The starting design was an antibody Fv modelled against a helix-turn-helix protein from Bacillales.

Target sequence: MERKCILGEILREENLTQTKLAEISGVPQSAVSRYSKGQSRLYDINHLFALAKALDRSIEDLFAEEQ

Starting design: VH: EVQLVESGGGLVQPKGSLKLSCAASGFTFSDYAMNWVRQAPGKGLEWVARIQDKSQNYATYYADSVKDRFTISRDDSQSMLYLQMNNLKTEDTAMYYCVREPKRDRFGPTRRVFEYWGQGTLVTVSA VL: DIQMTQSTSSLSASLGDRVTISCRASQDIQLRLNWYQQKPDGTVKVLIYYASRLQSGVPSRFSGSGSGTDYSLTISNLEQEDIATYFCQQVLLYPLTFGGGTKLEIK

The predicted pose of the binder on its target:
């Protein structure tokens, strides 16, 4: 099962800026930007846990099946 | 009809323990994040703890003032929310409210909205 | 932690008045601001969420506004049943802090 990061969609729906997410999660804004594009193949596991906590999601919920 | 009924409050001495319960009915309990909020007599509201729904693996969060002393938990099969309170202090004296958030929406602004409140159960910590 | 300040702890107004209750956050909370009403008997309900969205069942004389660090709850055409304490709450960052409350009384 192939999955794609949907962080960009989450940010748009919540009207939350990448800069603010970086601030509240402690994840570098450059990583937030890269993950938000949905094309990254590599993710720092600590970033994933921090983003999930900030967004009230499990790590799995940061990704969706690619159609 | 949504109902949240707290119980288990009472008088306890400092350093004692107490377990609060909240019986939920009228909704599918496992779909909702739940909270405890407290209010000291004559004071304002203070968020205490939050527990996520099943879809978010029951992740828990605590106010600093209760961290390592209080444990929030839930039993979805019985539709019960709990707050285990250990090493109680006089400043823990408060009315404790069981609070439900709206049903989780994958994308939306309704997260962390304290939509339904119970009537509260009083905890008094006095020497 | 994000501190929430309601600088007015008590407010007195007449029936029919328009009142505005202020809430200030110690940092930008990007509209993650809710308003609650606590009646004298202790019952609490949410009025406004996401800074300006009216909760179902809440009278339209209640409205919320603001952005960034500065937020307001406005009650138009004040009624007797609006005697209550009003709390703001930020929900951007843990801990999910409340303001100190503003008690509204009718003259």
């Amino acid at each position: 099962m192939e999955r794609k990061c949907i962080l960009g969609e989450i940010l748009r729906e919540e009207n939350l800026t990448q800069t603010k997410l970086a601030e509240i999660s402690g994840v570098p804004q450059s990583a937030v930007s890269r993950y938000s594009k949905g094309q990254s193949r590599l993710y720092d596991i600590n970033h994933l846990f921090a983003l999930a906590k900030a967004l009230d999601r499990s790590i799995e919920d940061l990704f969706a099946e690619e159609q | 009809e949504v109902q949240l009924v707290e119980s288990g409050g009472g008088l306890v001495q400092p350093k004692g323990s107490l377990k609060l319960s909240c019986a939920a009915s009228g909704f599918t309990f496992s779909d909702y994040a739940m909270n405890w909020v407290r209010q000291a007599p004559g004071k304002g509201l203070e968020w205490v703890a939050r527990i996520q729904d099943k879809s978010q693996n029951y992740a828990t969060y605590y106010a600093d003032s209760v961290k390592d002393r209080f444990t929030i938990s839930r039993d979805d099969s019985q539709s019960m929310l709990y707050l285990q309170m250990n090493n109680l202090k006089t400043e823990d004296t408060a009315m404790y409210y069981c609070v439900r958030e709206p049903k989780r929406d994958r994308f939306g602004p309704t997260r962390r909205v304290f939509e339904y409140w119970g009537q509260g159960t009083l905890v008094t910590v006095s020497a | 932690d994000i501190q929430m300040t309601q600088s007015t702890s008590s407010l007195s107004a007449s029936l029919g008045d328009r009142v505005t209750i202020s809430c200030r956050a110690s940092q930008d909370i990007q509209l993650r601001l809710n308003w609650y009403q606590q009646k004298p008997d202790g019952t609490v309900k949410v009025l406004i969420y996401y800074a300006s969205r009216l909760q179902s069942g809440v009278p339209s004389r209640f409205s919320g506004s603001g952005s960034g660090t500065d937020y307001s709850l406005t009650i138009s055409n004040l009624e007797q049943e609006d005697i209550a304490t009003y709390f703001c709450q930020q929900v951007l960052l843990y801990p999910l802090t409340f303001g100190g409350g503003t008690k509204l009384e009718i003259k």

All structures were computed rather than measured, and each mutation's effect was inferred from the predicted interface. Residues are numbered sequentially along each chain, not by an antibody scheme.

The heavy chain gathered around target Asp56, a loop residue. Heavy Arg50, Arg111 and Arg112 formed salt bridges with it, heavy Gln52 and Arg104 hydrogen-bonded to its backbone, and light Tyr94 added a hydrogen bond. Heavy Phe107 lay against target Ile6, Ile10 and Glu13.

The light chain mainly covered the target from Glu14 to Ile24. Light Asp28, Gln30 and Arg32 made polar contacts along this stretch, while light Leu92 and Leu93 rested on target Ile24.

## Mutant 1: light Leu93Asp

Light Leu93Asp, in CDR-L3, was predicted to strengthen binding greatly and became the current lead. Aspartate sat against target Ile24 as leucine had. Elsewhere, light Arg32 lost its salt bridge to target Glu14, and heavy Arg111 came near the like-charged target Arg57. These changes did not explain the gain, though an acid may have suited the neighborhood of target Lys20.

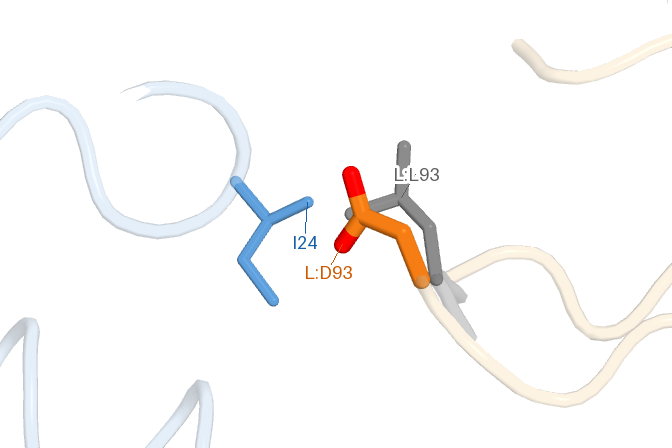
Light Leu93Asp beside target Ile24, with the old side chain in gray, the new one in orange and the target in blue. These views use one predicted model apiece and draw its polar contacts as dashes; the text goes by what most predictions agree on, which may be fewer bonds.

## Mutant 2: light Arg32Leu

Light Arg32Leu, in CDR-L1, was computed to be highly unfavorable. The arginine had hydrogen-bonded to the backbone of target Glu14 and Asn15 and leaned on Leu16. With leucine, the antibody could not be placed reliably, perhaps because a hydrocarbon side chain cannot donate those bonds.

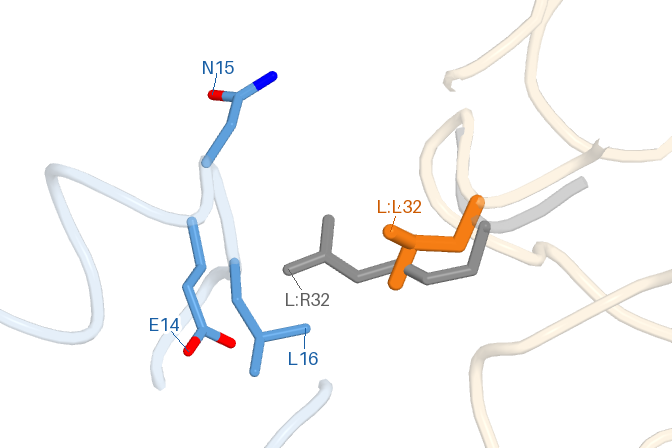
Light Arg32Leu with target Glu14, Asn15 and Leu16.

## Mutant 3: light Asp28Tyr

In CDR-L1, light Asp28Tyr was predicted to weaken binding sharply. Its main-chain hydrogen bond to target Lys20 survived. Light Arg32 regained the salt bridge to target Glu14, while heavy Arg111 lost a bond to the backbone of target Leu55. Removing a negative charge near the lysine was a plausible cost.

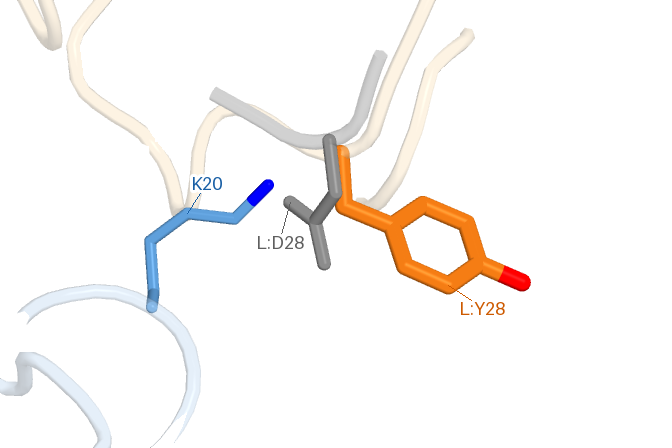
Light Asp28Tyr next to target Lys20.

## Mutant 4: light Leu92Phe

The prediction for light Leu92Phe, in CDR-L3, was strongly deleterious. Leucine had fitted against target Lys20 and Ile24, a helical turn apart. The mutant gave no dependable binding geometry, suggesting that this spot had little room for a rigid ring.

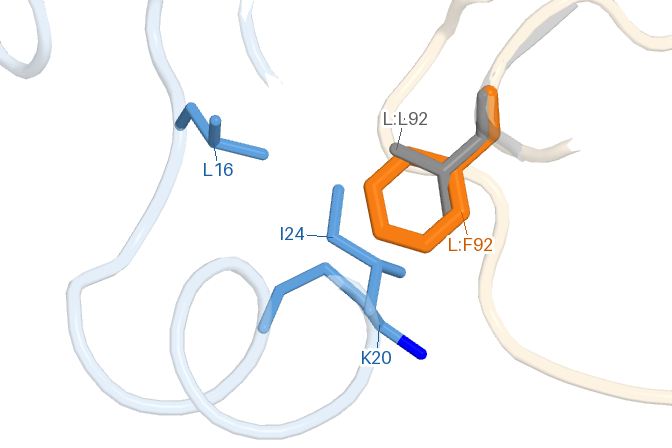
Light Leu92Phe laid onto the current lead's pose, with target Leu16, Lys20 and Ile24.

## Mutant 5: light Gln30Arg

Light Gln30Arg, in CDR-L1, was computed to be very unfavorable. Glutamine had lain across target Leu16, Thr17 and Lys20, hydrogen-bonding to the threonine's backbone and side chain. The mutant's placement was uncertain, but a long cationic side chain probably made a poor neighbor for target Lys20.

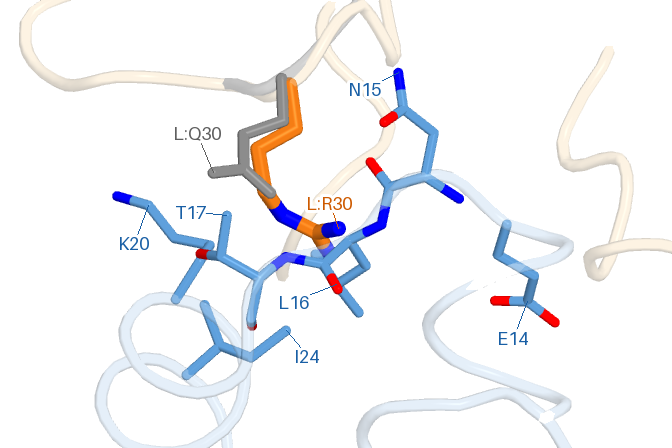
Light Gln30Arg overlaid on the current lead's pose, with target residues including Leu16, Thr17 and Lys20.

## Mutant 6: light Leu92Tyr

Binding was predicted to weaken greatly with light Leu92Tyr. The leucine's fit against target Lys20 and Ile24 again gave way to an unreliable complex. Since phenylalanine had behaved alike, the aromatic ring was a likelier cause than the hydroxyl.

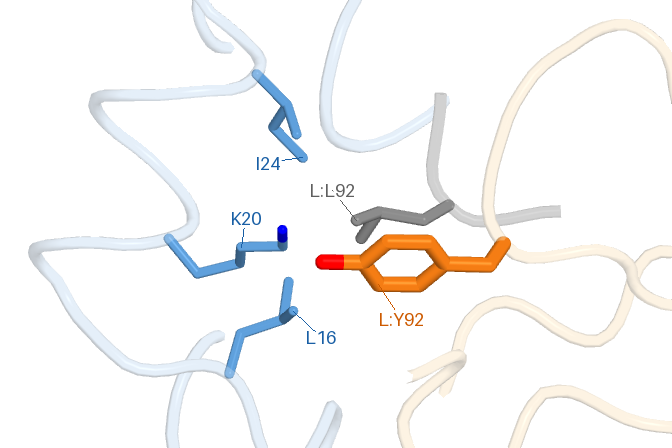
Light Leu92Tyr with target Leu16, Lys20 and Ile24.

## Mutant 7: light Arg32Ile

Light Arg32Ile was predicted to be severely deleterious. Isoleucine only grazed target Leu16 and lacked the hydrogen bonds to the backbone of target Glu14 and Asn15. Farther off, heavy Phe107 left target Ile10. Together with the leucine result, this suggested that the position needed arginine's reach and hydrogen-bond donors.

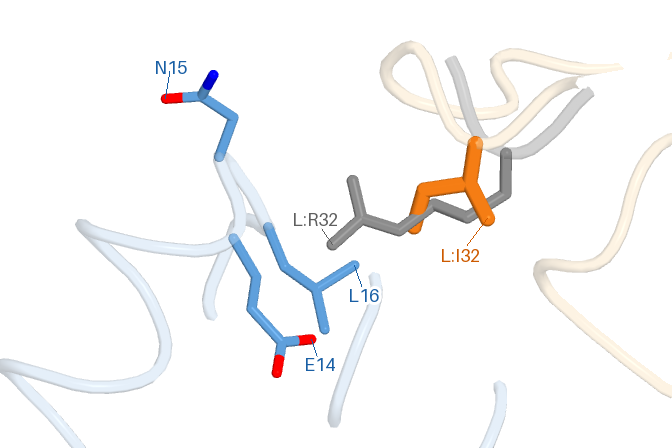
Light Arg32Ile near target Glu14, Asn15 and Leu16.

## Mutant 8: heavy Gln52Glu

In CDR-H2, heavy Gln52Glu was computed to be strongly unfavorable. In the current lead, glutamine merely brushed target Asp56. Glutamate pressed against it, bringing negative charges together, and heavy Arg111 lost its packing on that aspartate. Because the side chain's shape hardly changed, repulsion was the likely cause.

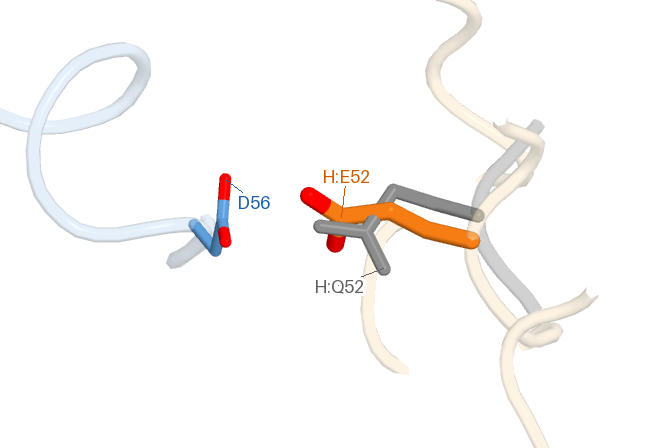
Heavy Gln52Glu beside target Asp56.

## Mutant 9: heavy Gly108Arg

Heavy Gly108Arg, in CDR-H3, was predicted to weaken binding. Neither residue touched the target consistently, but the neighbors suffered: heavy Arg106 lost its main-chain bond to target Arg57, and heavy Phe107 came off target Ile10 and Glu13. Glycine may have allowed a loop shape that arginine could not readily adopt.

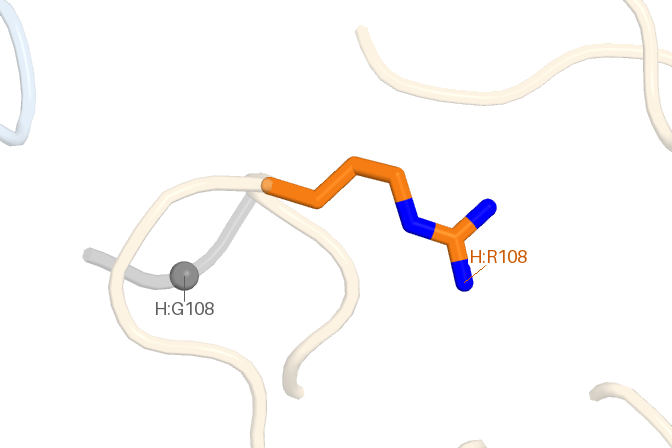
Heavy Gly108Arg, with the old binder laid onto the new pose and no target residue close enough to draw.

## Mutant 10: heavy Gln56Glu

The computed effect of heavy Gln56Glu, in CDR-H2, was unfavorable. Glutamate kept the packing on target Arg57 and the bond to the backbone of target Ser58. However, a hydrogen bond to target Asp61 became a close approach between acids, which probably outweighed any attraction to the arginine.

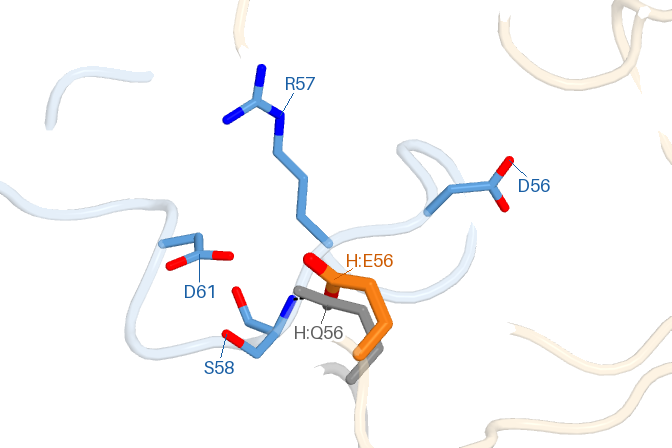
Heavy Gln56Glu with target Asp56, Arg57, Ser58 and Asp61.

## Mutant 11: heavy Arg106Ser

Heavy Arg106Ser, in CDR-H3, was predicted to be neutral and was not carried forward. The hydrogen bond to target Arg57 came from the main chain, so serine kept it. Relieving the like-charge pairing with that arginine brought no evident benefit, which suggested that the backbone mattered more here than the side chain.

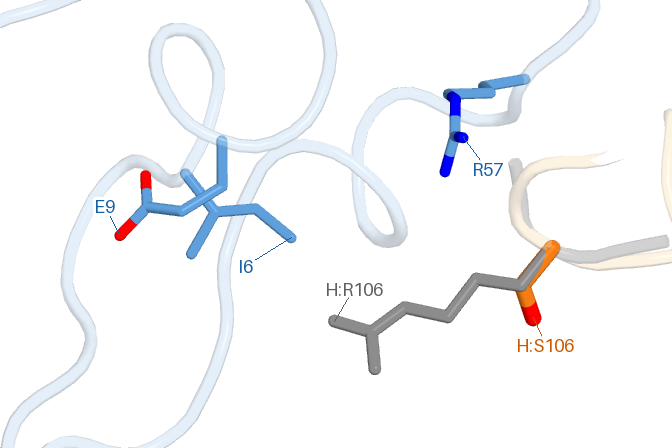
Heavy Arg106Ser with target Ile6, Glu9 and Arg57.

## Mutant 12: light Asp28Leu

Light Asp28Leu was computed to be unfavorable. The main-chain bond to target Lys20 persisted, so the contacts offered no explanation. As with tyrosine, the loss of longer-range attraction to the lysine may have been responsible.

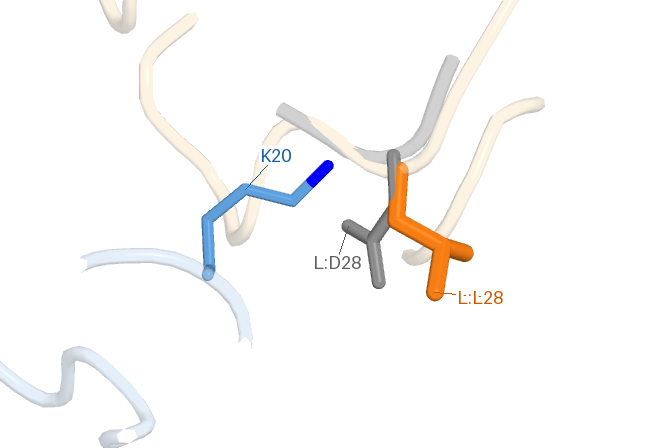
Light Asp28Leu beside target Lys20.

## Mutant 13: heavy Arg112Pro

With heavy Arg112Pro, in CDR-H3, binding was predicted to weaken drastically. Arginine had formed a salt bridge with target Asp56 and a hydrogen bond to the backbone of target Ala54. No trustworthy complex emerged with proline, which could supply neither interaction and may also have distorted the loop.

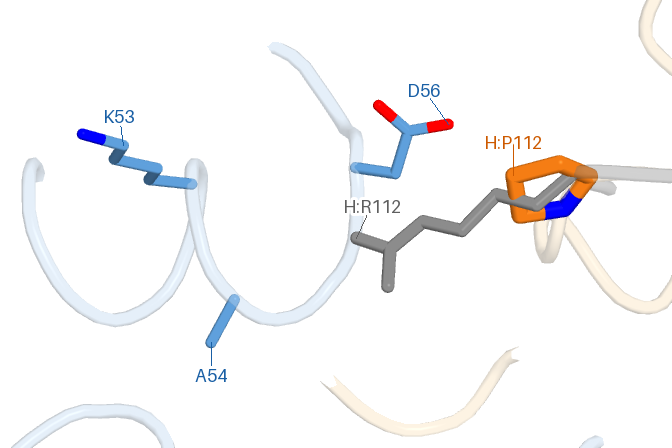
Heavy Arg112Pro with target Lys53, Ala54 and Asp56.

## Mutant 14: light Gln30Phe

Light Gln30Phe was predicted to be beneficial and joined light Leu93Asp in the current lead. Phenylalanine covered target Leu16, Thr17 and Lys20 without glutamine's hydrogen bonds. The bonds from light Asp28 to target Lys20 and from light Tyr50 to target Glu14 also disappeared. A flat, uncharged ring on the nonpolar parts of this patch apparently more than repaid those losses.

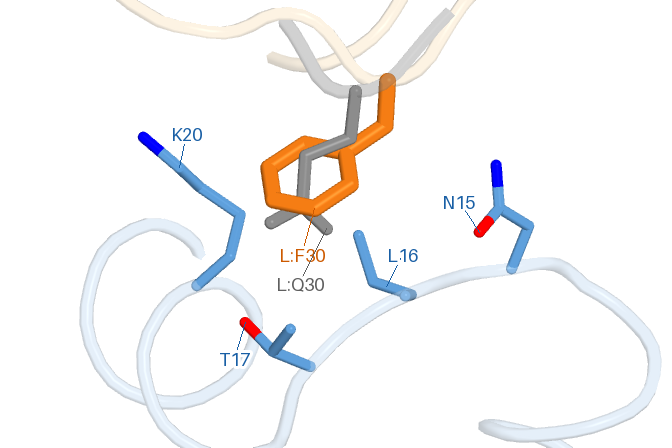
Light Gln30Phe with target Asn15, Leu16, Thr17 and Lys20.

## Mutant 15: light Phe30Trp

Against the current lead, light Phe30Trp was computed to be highly unfavorable, so phenylalanine stayed. Its ring had rested on target Leu16, Thr17 and Lys20, whereas tryptophan left the antibody's position unresolved. The larger indole may have exceeded the available space.

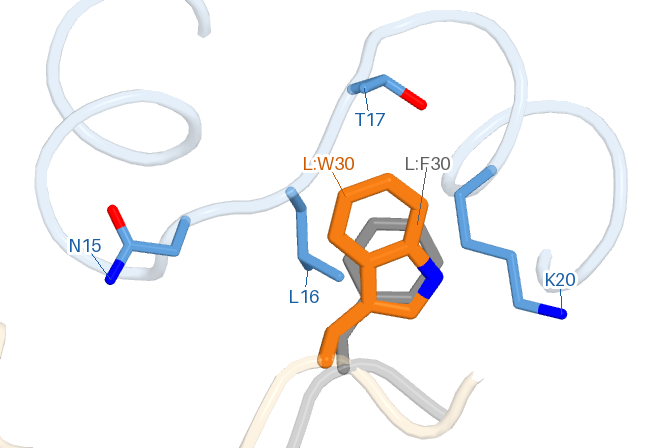
Light Phe30Trp near target Asn15, Leu16, Thr17 and Lys20.

## Mutant 16: light Tyr94Phe

Light Tyr94Phe, in CDR-L3, was predicted to strengthen binding and was kept. By this stage the tyrosine lay against target Lys53. Phenylalanine made no lasting target contact, but the main chain of heavy Thr60, in the framework, gained a hydrogen bond to that lysine. Removing the hydroxyl may have helped indirectly, by letting the lysine settle toward the heavy chain.

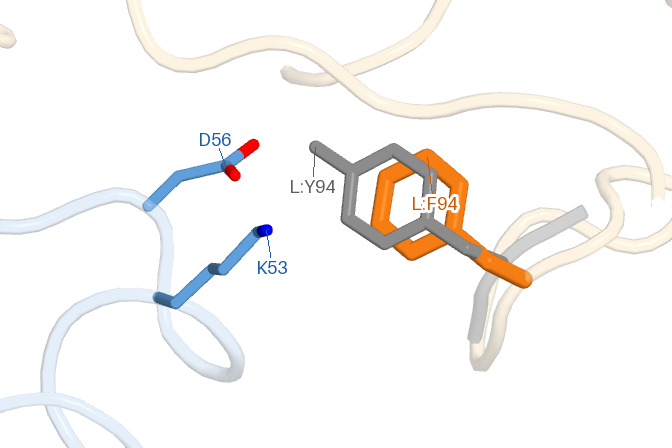
Light Tyr94Phe with target Lys53 and Asp56.

## Mutant 17: heavy Gln56Leu

Heavy Gln56Leu was computed to be favorable and entered the current lead. Glutamine had touched target Arg57 and bonded to its backbone. Leucine instead lay along target Asp56, Arg57 and Ser58, while heavy Arg104 lost its bond to the backbone of target Asp56. Broader packing without the negative charge that glutamate had brought was a plausible reason for the gain.

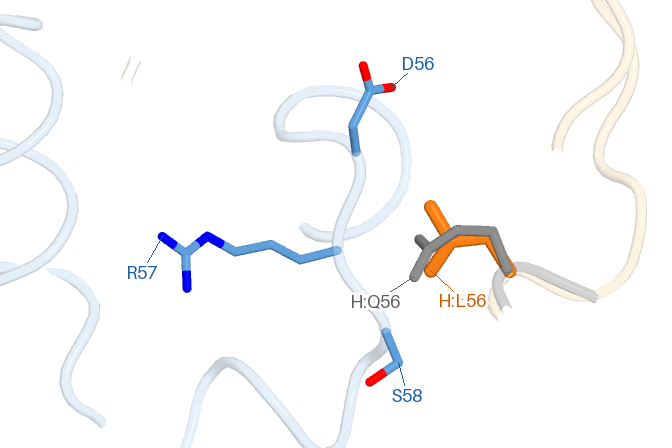
Heavy Gln56Leu with target Asp56, Arg57 and Ser58.

## The final design and what the target wanted

The best design was light Gln30Phe + light Leu93Asp + light Tyr94Phe + heavy Gln56Leu. It was predicted to bind far better than the start, and its interface was modelled with confidence.

Final design: VH: EVQLVESGGGLVQPKGSLKLSCAASGFTFSDYAMNWVRQAPGKGLEWVARIQDKSLNYATYYADSVKDRFTISRDDSQSMLYLQMNNLKTEDTAMYYCVREPKRDRFGPTRRVFEYWGQGTLVTVSA VL: DIQMTQSTSSLSASLGDRVTISCRASQDIFLRLNWYQQKPDGTVKVLIYYASRLQSGVPSRFSGSGSGTDYSLTISNLEQEDIATYFCQQVLDFPLTFGGGTKLEIK

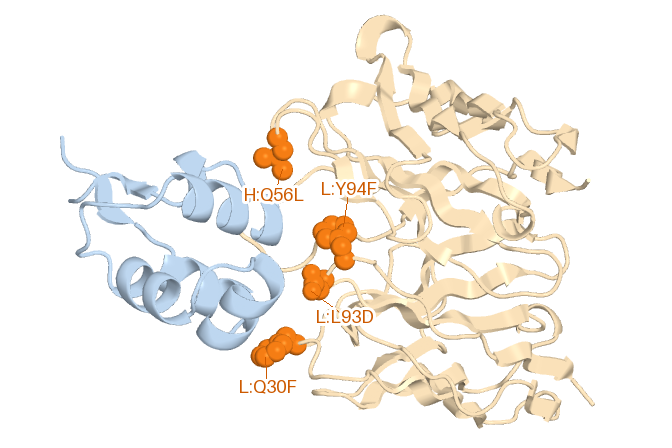
The whole final complex, with the target in pale blue, the binder in pale orange and the side chains that differ from the start as orange spheres.

On the heavy chain, the predictions favored positive charge around the target's acids. Heavy Arg50 and Arg112 paired with target Asp56, heavy Arg111 with target Glu14, and heavy Arg104 and Arg106 with target Asp61. Of these arginines, only heavy Arg112 and Arg106 were varied, and the latter had tolerated serine in an earlier lead. The predictions also preferred glycine at heavy 108, neutral glutamine at heavy 52 and leucine at heavy 56.

On the light chain, they favored arginine at 32 to reach the target's loop backbone, and nonpolar side chains of fitting size near target Lys20: phenylalanine at light 30 and leucine at light 92. Aspartate was preferred at light 28 and 93, and phenylalanine at light 94, although direct contacts explained these less well.

The predictions argued against acids facing target Asp56 or Asp61, arginine or tryptophan at light 30, aromatic rings at light 92, aliphatic replacements for light Arg32, and proline at heavy 112. Trading hydrogen bonds for packing was favored at light 30 and heavy 56, where the new side chain still lay along the target, but not at light 32.